Q: What chemical problem does this site pose?

A: The target, a co-chaperone DjlA N-terminal domain-containing protein from Planctomycetota, offers a mostly helical surface where arginines and glutamates lie among hydrophobic side chains. A binder has to cover the greasy parts while accommodating both kinds of charge. All structures and outcomes here are computed predictions, not measurements.

Q: The target sequence is: MNQQEQIQYLANIYNLAAADTNFQVEEDYLLQEIAKGIGAGYLETRKALDLSGQSDFTVKLPHRYSEKLRCLEDMLFVALSDKKLHEMEKETILTFAKQLGVNQEQMDIIRKETKERLKALGK

The starting 66-residue minibinder is: SKKRRRAKKVIAVVAKEMKKTPELFKGMSERSKARYMLAQLNDPEVQAQFSEEELDDAKELLKSLQ

Here is the predicted structure of the unmutated complex.
């Protein structure tokens, strides 16, 4: 994943997080973990924040199926950090899952992985 | 066995695709990698290469590794 792809990836996640009106410091910590997981640094994270706040922002999923699956998992990671999916986040995540052809079995796998990641962070 | 050999063929293709994005799987447990491989069996490009029986054999093998 090149720098521009990393910026777009993180901006997708930031935009989802911003749709939740309860933005918290622990969500910022989780976004730092997500950036680390894709090999992104401070520069990419800063540019992604700026991009995600633009009024004409649109989600652009990455090209590879493995990257799309990771993106969906990272969205769940942010959304489940307060132990409940908010309705707007749920709708967004389900829309992307449908676009990816992700069925319920796959969603259960991803959800289980996400809960383990959160548990490892004390959430 | 014939089922195991068919399953390993499918798994080899999925594993090769994951190696194209090694940063995403760095430090990931073998159990977590198996979950990703299982999900990737629904990739249309993977499904186009294999029969339903081959895909089912791979699903069975990957679930046994979790």
């Amino acid at each position: 994943m090149n720098q521009q792809e990393q910026i777009q990836y993180l901006a997708n996640i930031y935009n989802l997080a911003a749709a939740d009106t309860n933005f918290q410091v622990e969500e910022d910590y989780l976004l730092q973990e997500i950036a680390k997981g894709i090999g992104a640094g401070y520069l990419e994270t800063r540019k992604a924040l700026d991009l995600s706040g633009q009024s004409d922002f649109t989600v652009k999923l990455p090209h590879r199926y493995s990257e799309k699956l990771r993106c969906l998992e990272d969205m769940l990671f942010v959304a489940l950090s307060d132990k409940k999916l908010h309705e707007m986040e749920k709708e967004t995540i389900l829309t992307f899952a449908k676009q990816l052809g992700v069925n319920q079995e796959q969603m259960d796998i991803i959800r289980k992985e996400t809960k383990e990641r959160l548990k490892a962070l004390g959430k | 066995s014939k089922k195991r050999r068919r399953a390993k063929k499918v798994i080899a293709v999925v594993a090769k695709e994951m190696k194209k994005t090694p940063e995403l799987f760095k430090g990931m447990s073998e159990r977590s990698k198996a979950r990703y491989m299982l999900a990737q069996l629904n990739d249309p490009e993977v499904q186009a290469q294999f029969s339903e029986e081959e895909l089912d054999d791979a699903k069975e093998l990957l679930k046994s590794l979790q």

Does swapping Ser32 to Arg, in the binder's second helix, make it tighter or looser?

A: Far tighter, by prediction. Serine hydrogen-bonds to target Glu113, whereas arginine forms salt bridges with both Glu113 and Glu73. That presumably outweighs the nearby positive charges of target Arg70 and Arg117. This mutant becomes the current lead.

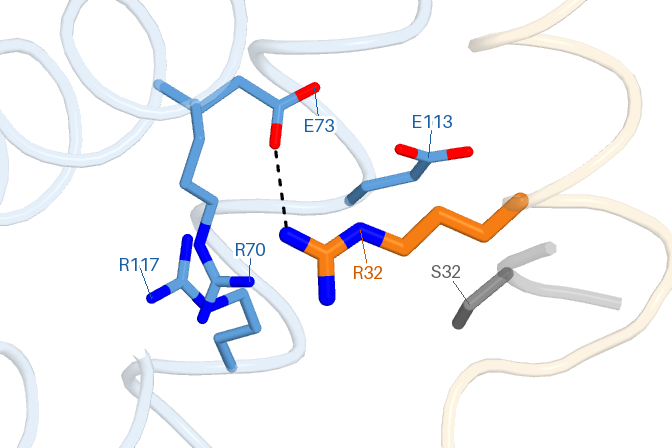
Ser32 to Arg, with the old side chain gray, the new one orange, and target Arg70, Glu73, Glu113 and Arg117 blue. Throughout, dashed lines are the polar contacts of just the one model drawn; the text counts only contacts that most of the models share.

Q: Does Leu24 to Lys, in the loop after the first helix, weaken or strengthen binding?

A: It greatly weakens predicted binding. Leucine rests against target Ile38, Glu67 and Arg70, with a backbone hydrogen bond to Arg70. The mutant has no reliable placement, perhaps because a charge suits this contact poorly.

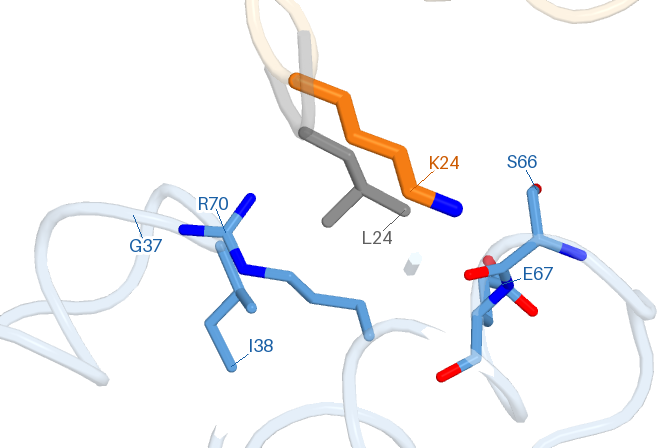
Leu24 to Lys, overlaid on the earlier pose, beside target Ile38, Glu67 and Arg70.

Q: True or false: Lys20 to Trp, in the first helix, plus Arg32 to Tyr would outperform the current lead.

A: False, it is predicted to fall far behind, with no dependable pose. Lys20 lies against target Arg64, and neutral tyrosine cannot replace Arg32's salt bridges, but either swap could be responsible.

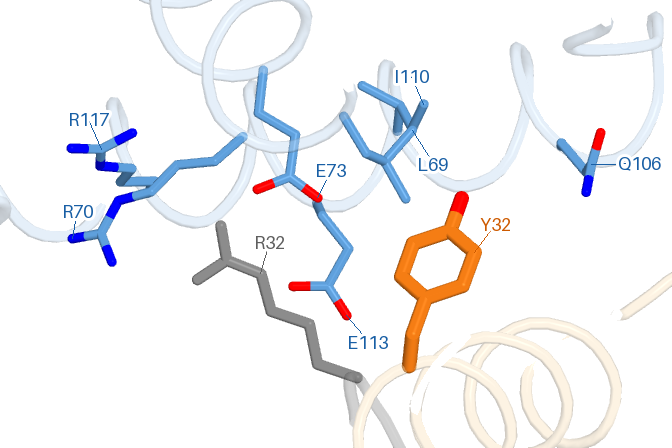
Arg32 to Tyr near target Arg70, Glu73, Glu113 and Arg117.

Q: Is the Lys33 to Leu mutant tighter or looser than the current lead?

A: Neither, predicted affinity is about the same. This second-helix position makes no lasting target contact with either side chain, and Lys33 stays.

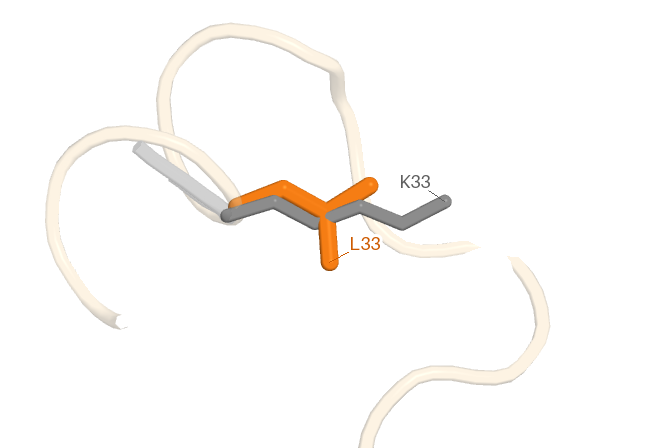
Lys33 to Leu, with no target residue close enough to draw.

Q: Does Leu24 to Gln with Tyr36 to His strengthen or weaken binding?

A: It weakens modelled binding sharply, leaving no trustworthy pose. Tyr36, on the second helix, lies against target Leu69, Arg70 and Glu73 and hydrogen-bonds to that glutamate. Both swaps reduce hydrophobic surface, a plausible cause, though their effects cannot be separated.

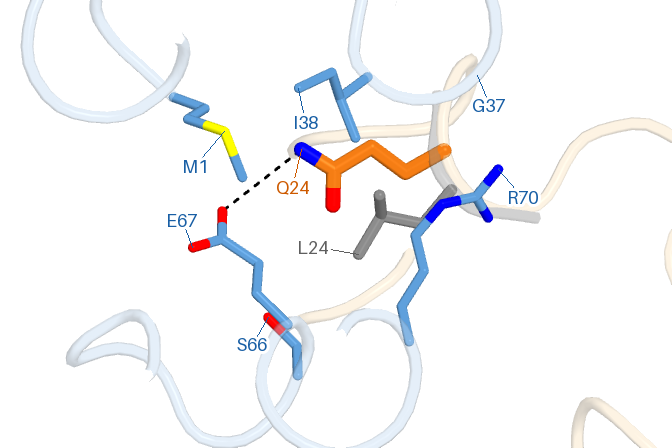
Leu24 to Gln beside target Ile38, Glu67 and Arg70.

Q: True or false: Tyr36 to Ile alone would beat the current lead.

A: False, it is expected to do far worse. Isoleucine touches only target Glu73 and loses the hydrogen bond. Being hydrophobic is apparently insufficient without tyrosine's reach or hydroxyl.

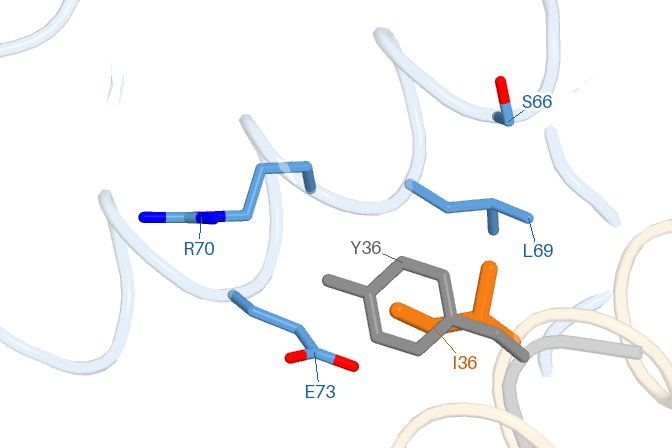
Tyr36 to Ile beside target Ser66, Leu69, Arg70 and Glu73.

Q: Is binding tighter or looser with Thr21 to Ser, in the loop?

A: Tighter, in the prediction. The hydrogen bond moves from target Ser66 to Glu67, and packing against Glu67 persists. Dropping threonine's methyl may let the hydroxyl reorient. Ser21 joins Arg32 in the current lead.

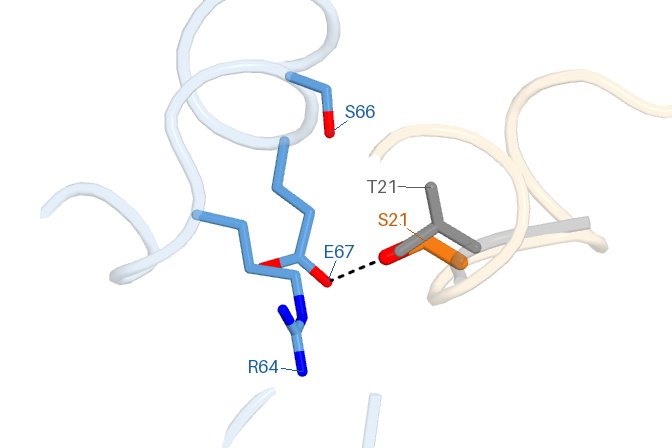
Thr21 to Ser near target Arg64, Ser66 and Glu67.

Q: Do Glu17 to Asn and Arg32 to Asn together weaken or strengthen binding?

A: They weaken predicted binding severely, and the pose becomes uncertain. In the current lead, first-helix Glu17 forms a salt bridge with target Arg64 and a hydrogen bond with Ser66, while binder Arg32 pairs with target Glu73. Asparagine can sustain neither bridge, which may explain the loss.

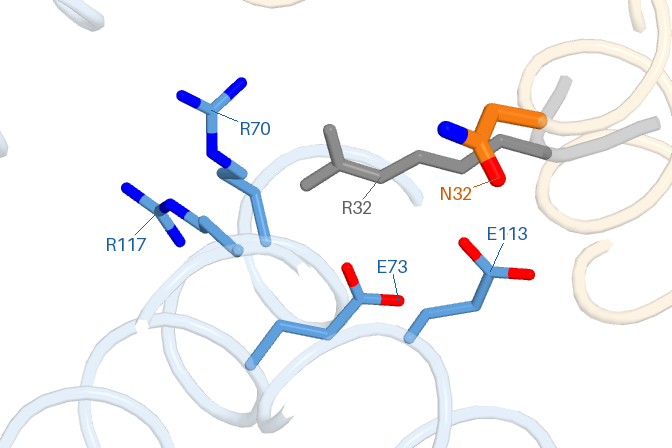
Arg32 to Asn near target Arg70, Glu73, Glu113 and Arg117.

Q: True or false: Glu17 to Gln would outperform the current lead.

A: False, it is predicted to underperform. Glutamine holds neither target Arg64 nor Ser66, and new contacts elsewhere, including some to target Tyr65, apparently do not compensate.

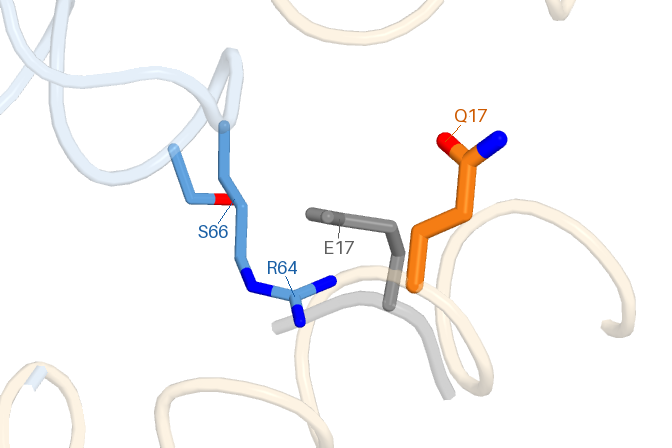
Glu17 to Gln near target Arg64 and Ser66.

Q: Is Val14 to Ala combined with Glu17 to Gln tighter or looser than the current lead?

A: Tighter, as computed, and both swaps are carried forward. Gln17 again gives up target Arg64 and Ser66, so the difference from the previous mutant points to Ala14. Yet neither valine nor alanine at this first-helix position keeps a target contact. Binder Glu23 gains a hydrogen bond to the backbone of target Met1, but the contacts do not clearly explain the improvement.

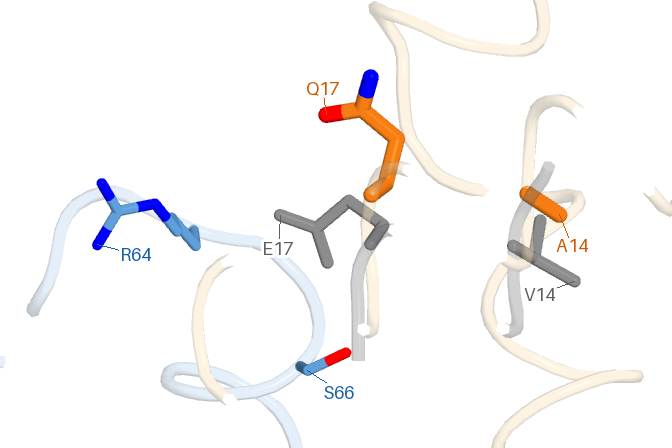
Val14 to Ala and Glu17 to Gln, with target Arg64 and Ser66.

Q: Does Leu24 to Trp strengthen or weaken binding?

A: It weakens expected binding by a large margin. Tryptophan keeps leucine's contacts with target Ile38, Glu67 and Arg70 but loses Ser66. The binder shifts, and its Ser21 lets go of target Glu67, suggesting that the ring is too bulky.

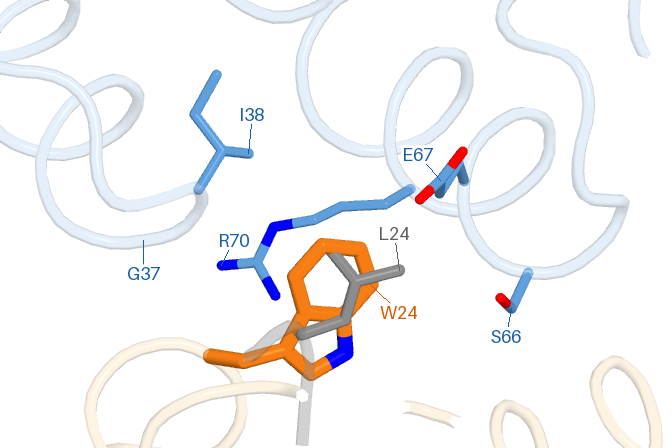
Leu24 to Trp beside target Ile38, Ser66, Glu67 and Arg70.

Q: True or false: Leu24 to Ser would improve on the current lead.

A: False, its predicted binding is far poorer, with no convincing placement. Serine is probably too small and polar to cover target Ile38 and the carbon stretches of Glu67 and Arg70.

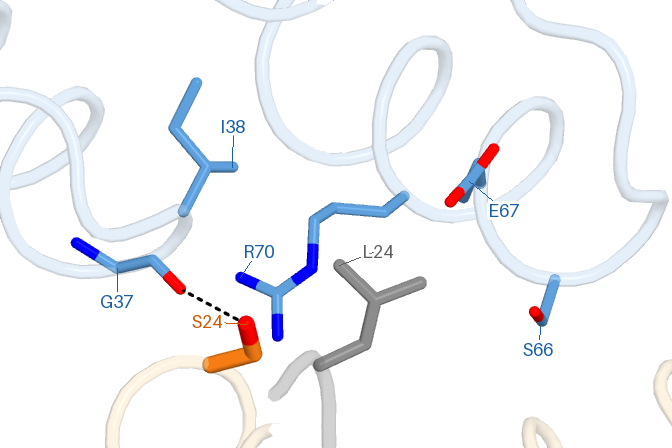
Leu24 to Ser beside target Ile38, Ser66, Glu67 and Arg70.

Q: Does Ala39 to Glu, in the second helix, give a tighter or looser binder?

A: Much looser, by prediction. Ala39 sits close enough for a backbone hydrogen bond to target Tyr65. The mutant cannot be placed reliably, possibly because there is little room for a long, charged side chain.

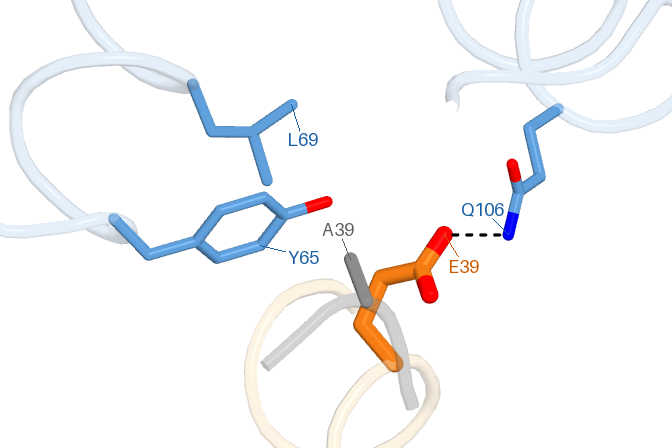
Ala39 to Glu near target Tyr65, Leu69 and Gln106.

Q: Does Met18 to Gly, in the first helix, weaken or strengthen binding?

A: It greatly weakens computed binding. Both residues only graze target Ser66, so direct contact explains little. Binder Tyr36 loses its packing against target Ser66, and binder Gln40 against target Tyr65. Glycine may destabilize the helix or remove internal support.

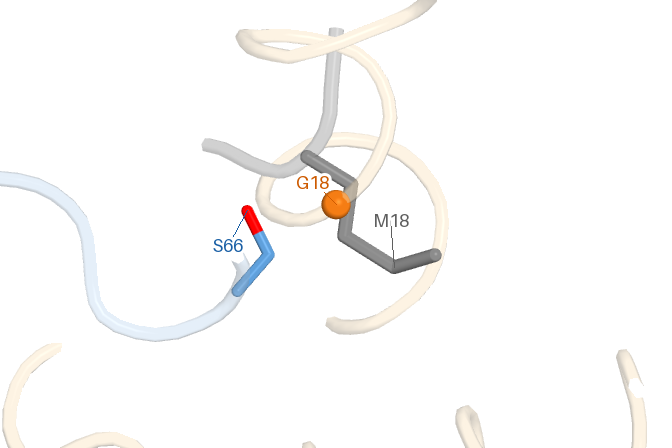
Met18 to Gly near target Ser66.

Q: True or false: Arg35 to Lys with Ala39 to Arg would beat the current lead.

A: False, it is modelled as far weaker, without a settled pose. Second-helix Arg35 bridges target Glu73 and Glu113 and leans on Ile110. Lysine keeps the charge but lacks arginine's forked head, while Arg39 may crowd target Tyr65. Either could be the cause.

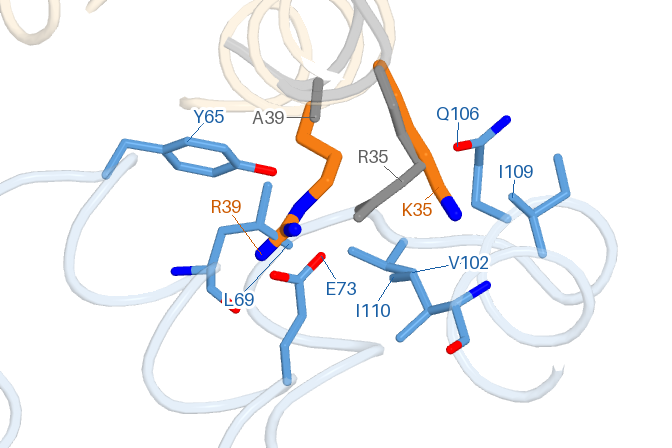
Arg35 to Lys and Ala39 to Arg, overlaid on the earlier pose, near target Tyr65, Leu69, Glu73 and Ile110.

Q: Is the mutant with Leu24 to Lys and Arg32 to Ala tighter or looser?

A: Far looser in the prediction, with no credible pose. It replaces the leucine against target Ile38 and removes the charge paired with target Glu73. Lys24 already does badly alone, so alanine's share is unknown.

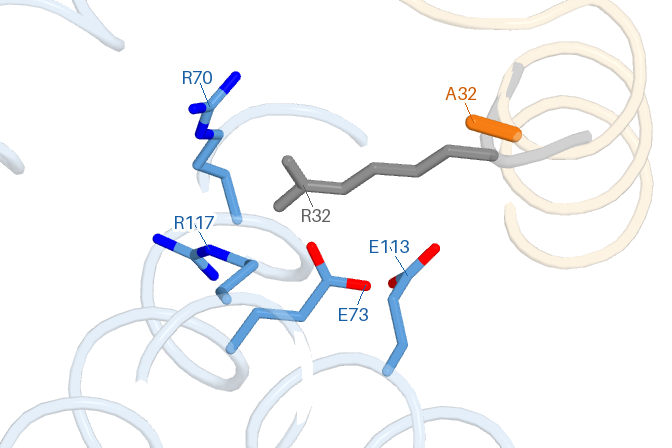
Arg32 to Ala, overlaid on the earlier pose, near target Arg70, Glu73, Glu113 and Arg117.

Q: Do Lys20 to Tyr and Leu24 to Ser strengthen or weaken binding?

A: They weaken predicted binding heavily. Lys20 normally touches target Arg64 and Leu24 covers target Ile38, but this mutant's placement is unresolved. Ser24 alone causes a large drop too, so little can be inferred about Tyr20.

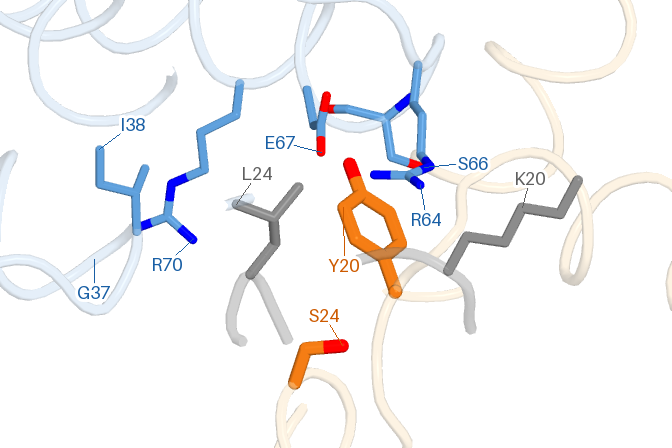
Lys20 to Tyr and Leu24 to Ser, overlaid on the earlier pose, near target Ile38, Arg64, Glu67 and Arg70.

Q: Which design comes out best overall?

A: The one carrying Val14 to Ala, Glu17 to Gln, Thr21 to Ser and Ser32 to Arg. It is predicted to bind far better than the start, with a confidently modelled interface. Its sequence is: SKKRRRAKKVIAVAAKQMKKSPELFKGMSERRKARYMLAQLNDPEVQAQFSEEELDDAKELLKSLQ

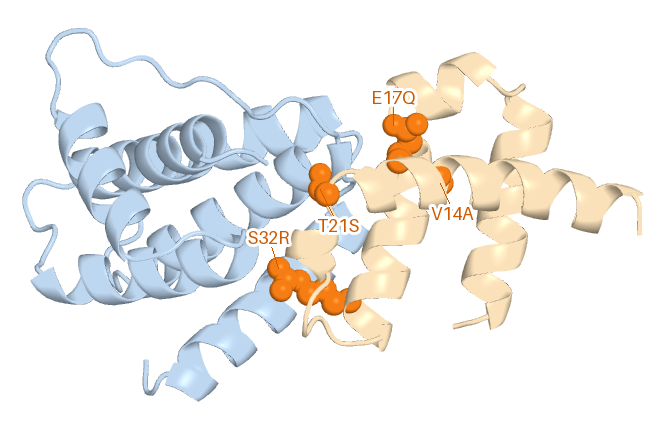
The final complex, with the target pale blue, the binder pale orange and side chains that differ from the start as orange spheres.

Q: What does this target want from a binder?

A: The predictions favor arginines at binder positions 32 and 35, facing the target's acidic Glu73 and Glu113, though only position 32 has a single swap supporting it. They favor tyrosine at 36, to pack along target Leu69 and Arg70 and hydrogen-bond to Glu73. In the binder's loop, they favor a medium-sized hydrophobe, leucine, at 24 against target Ile38, and a small hydroxyl at 21 for target Glu67. In its first helix, they favor keeping Met18, and Gln17 when accompanied by Ala14.

They disfavor lysine, serine or tryptophan at binder position 24, isoleucine at 36, glycine at 18, and glutamate, perhaps any long charged side chain, in place of Ala39.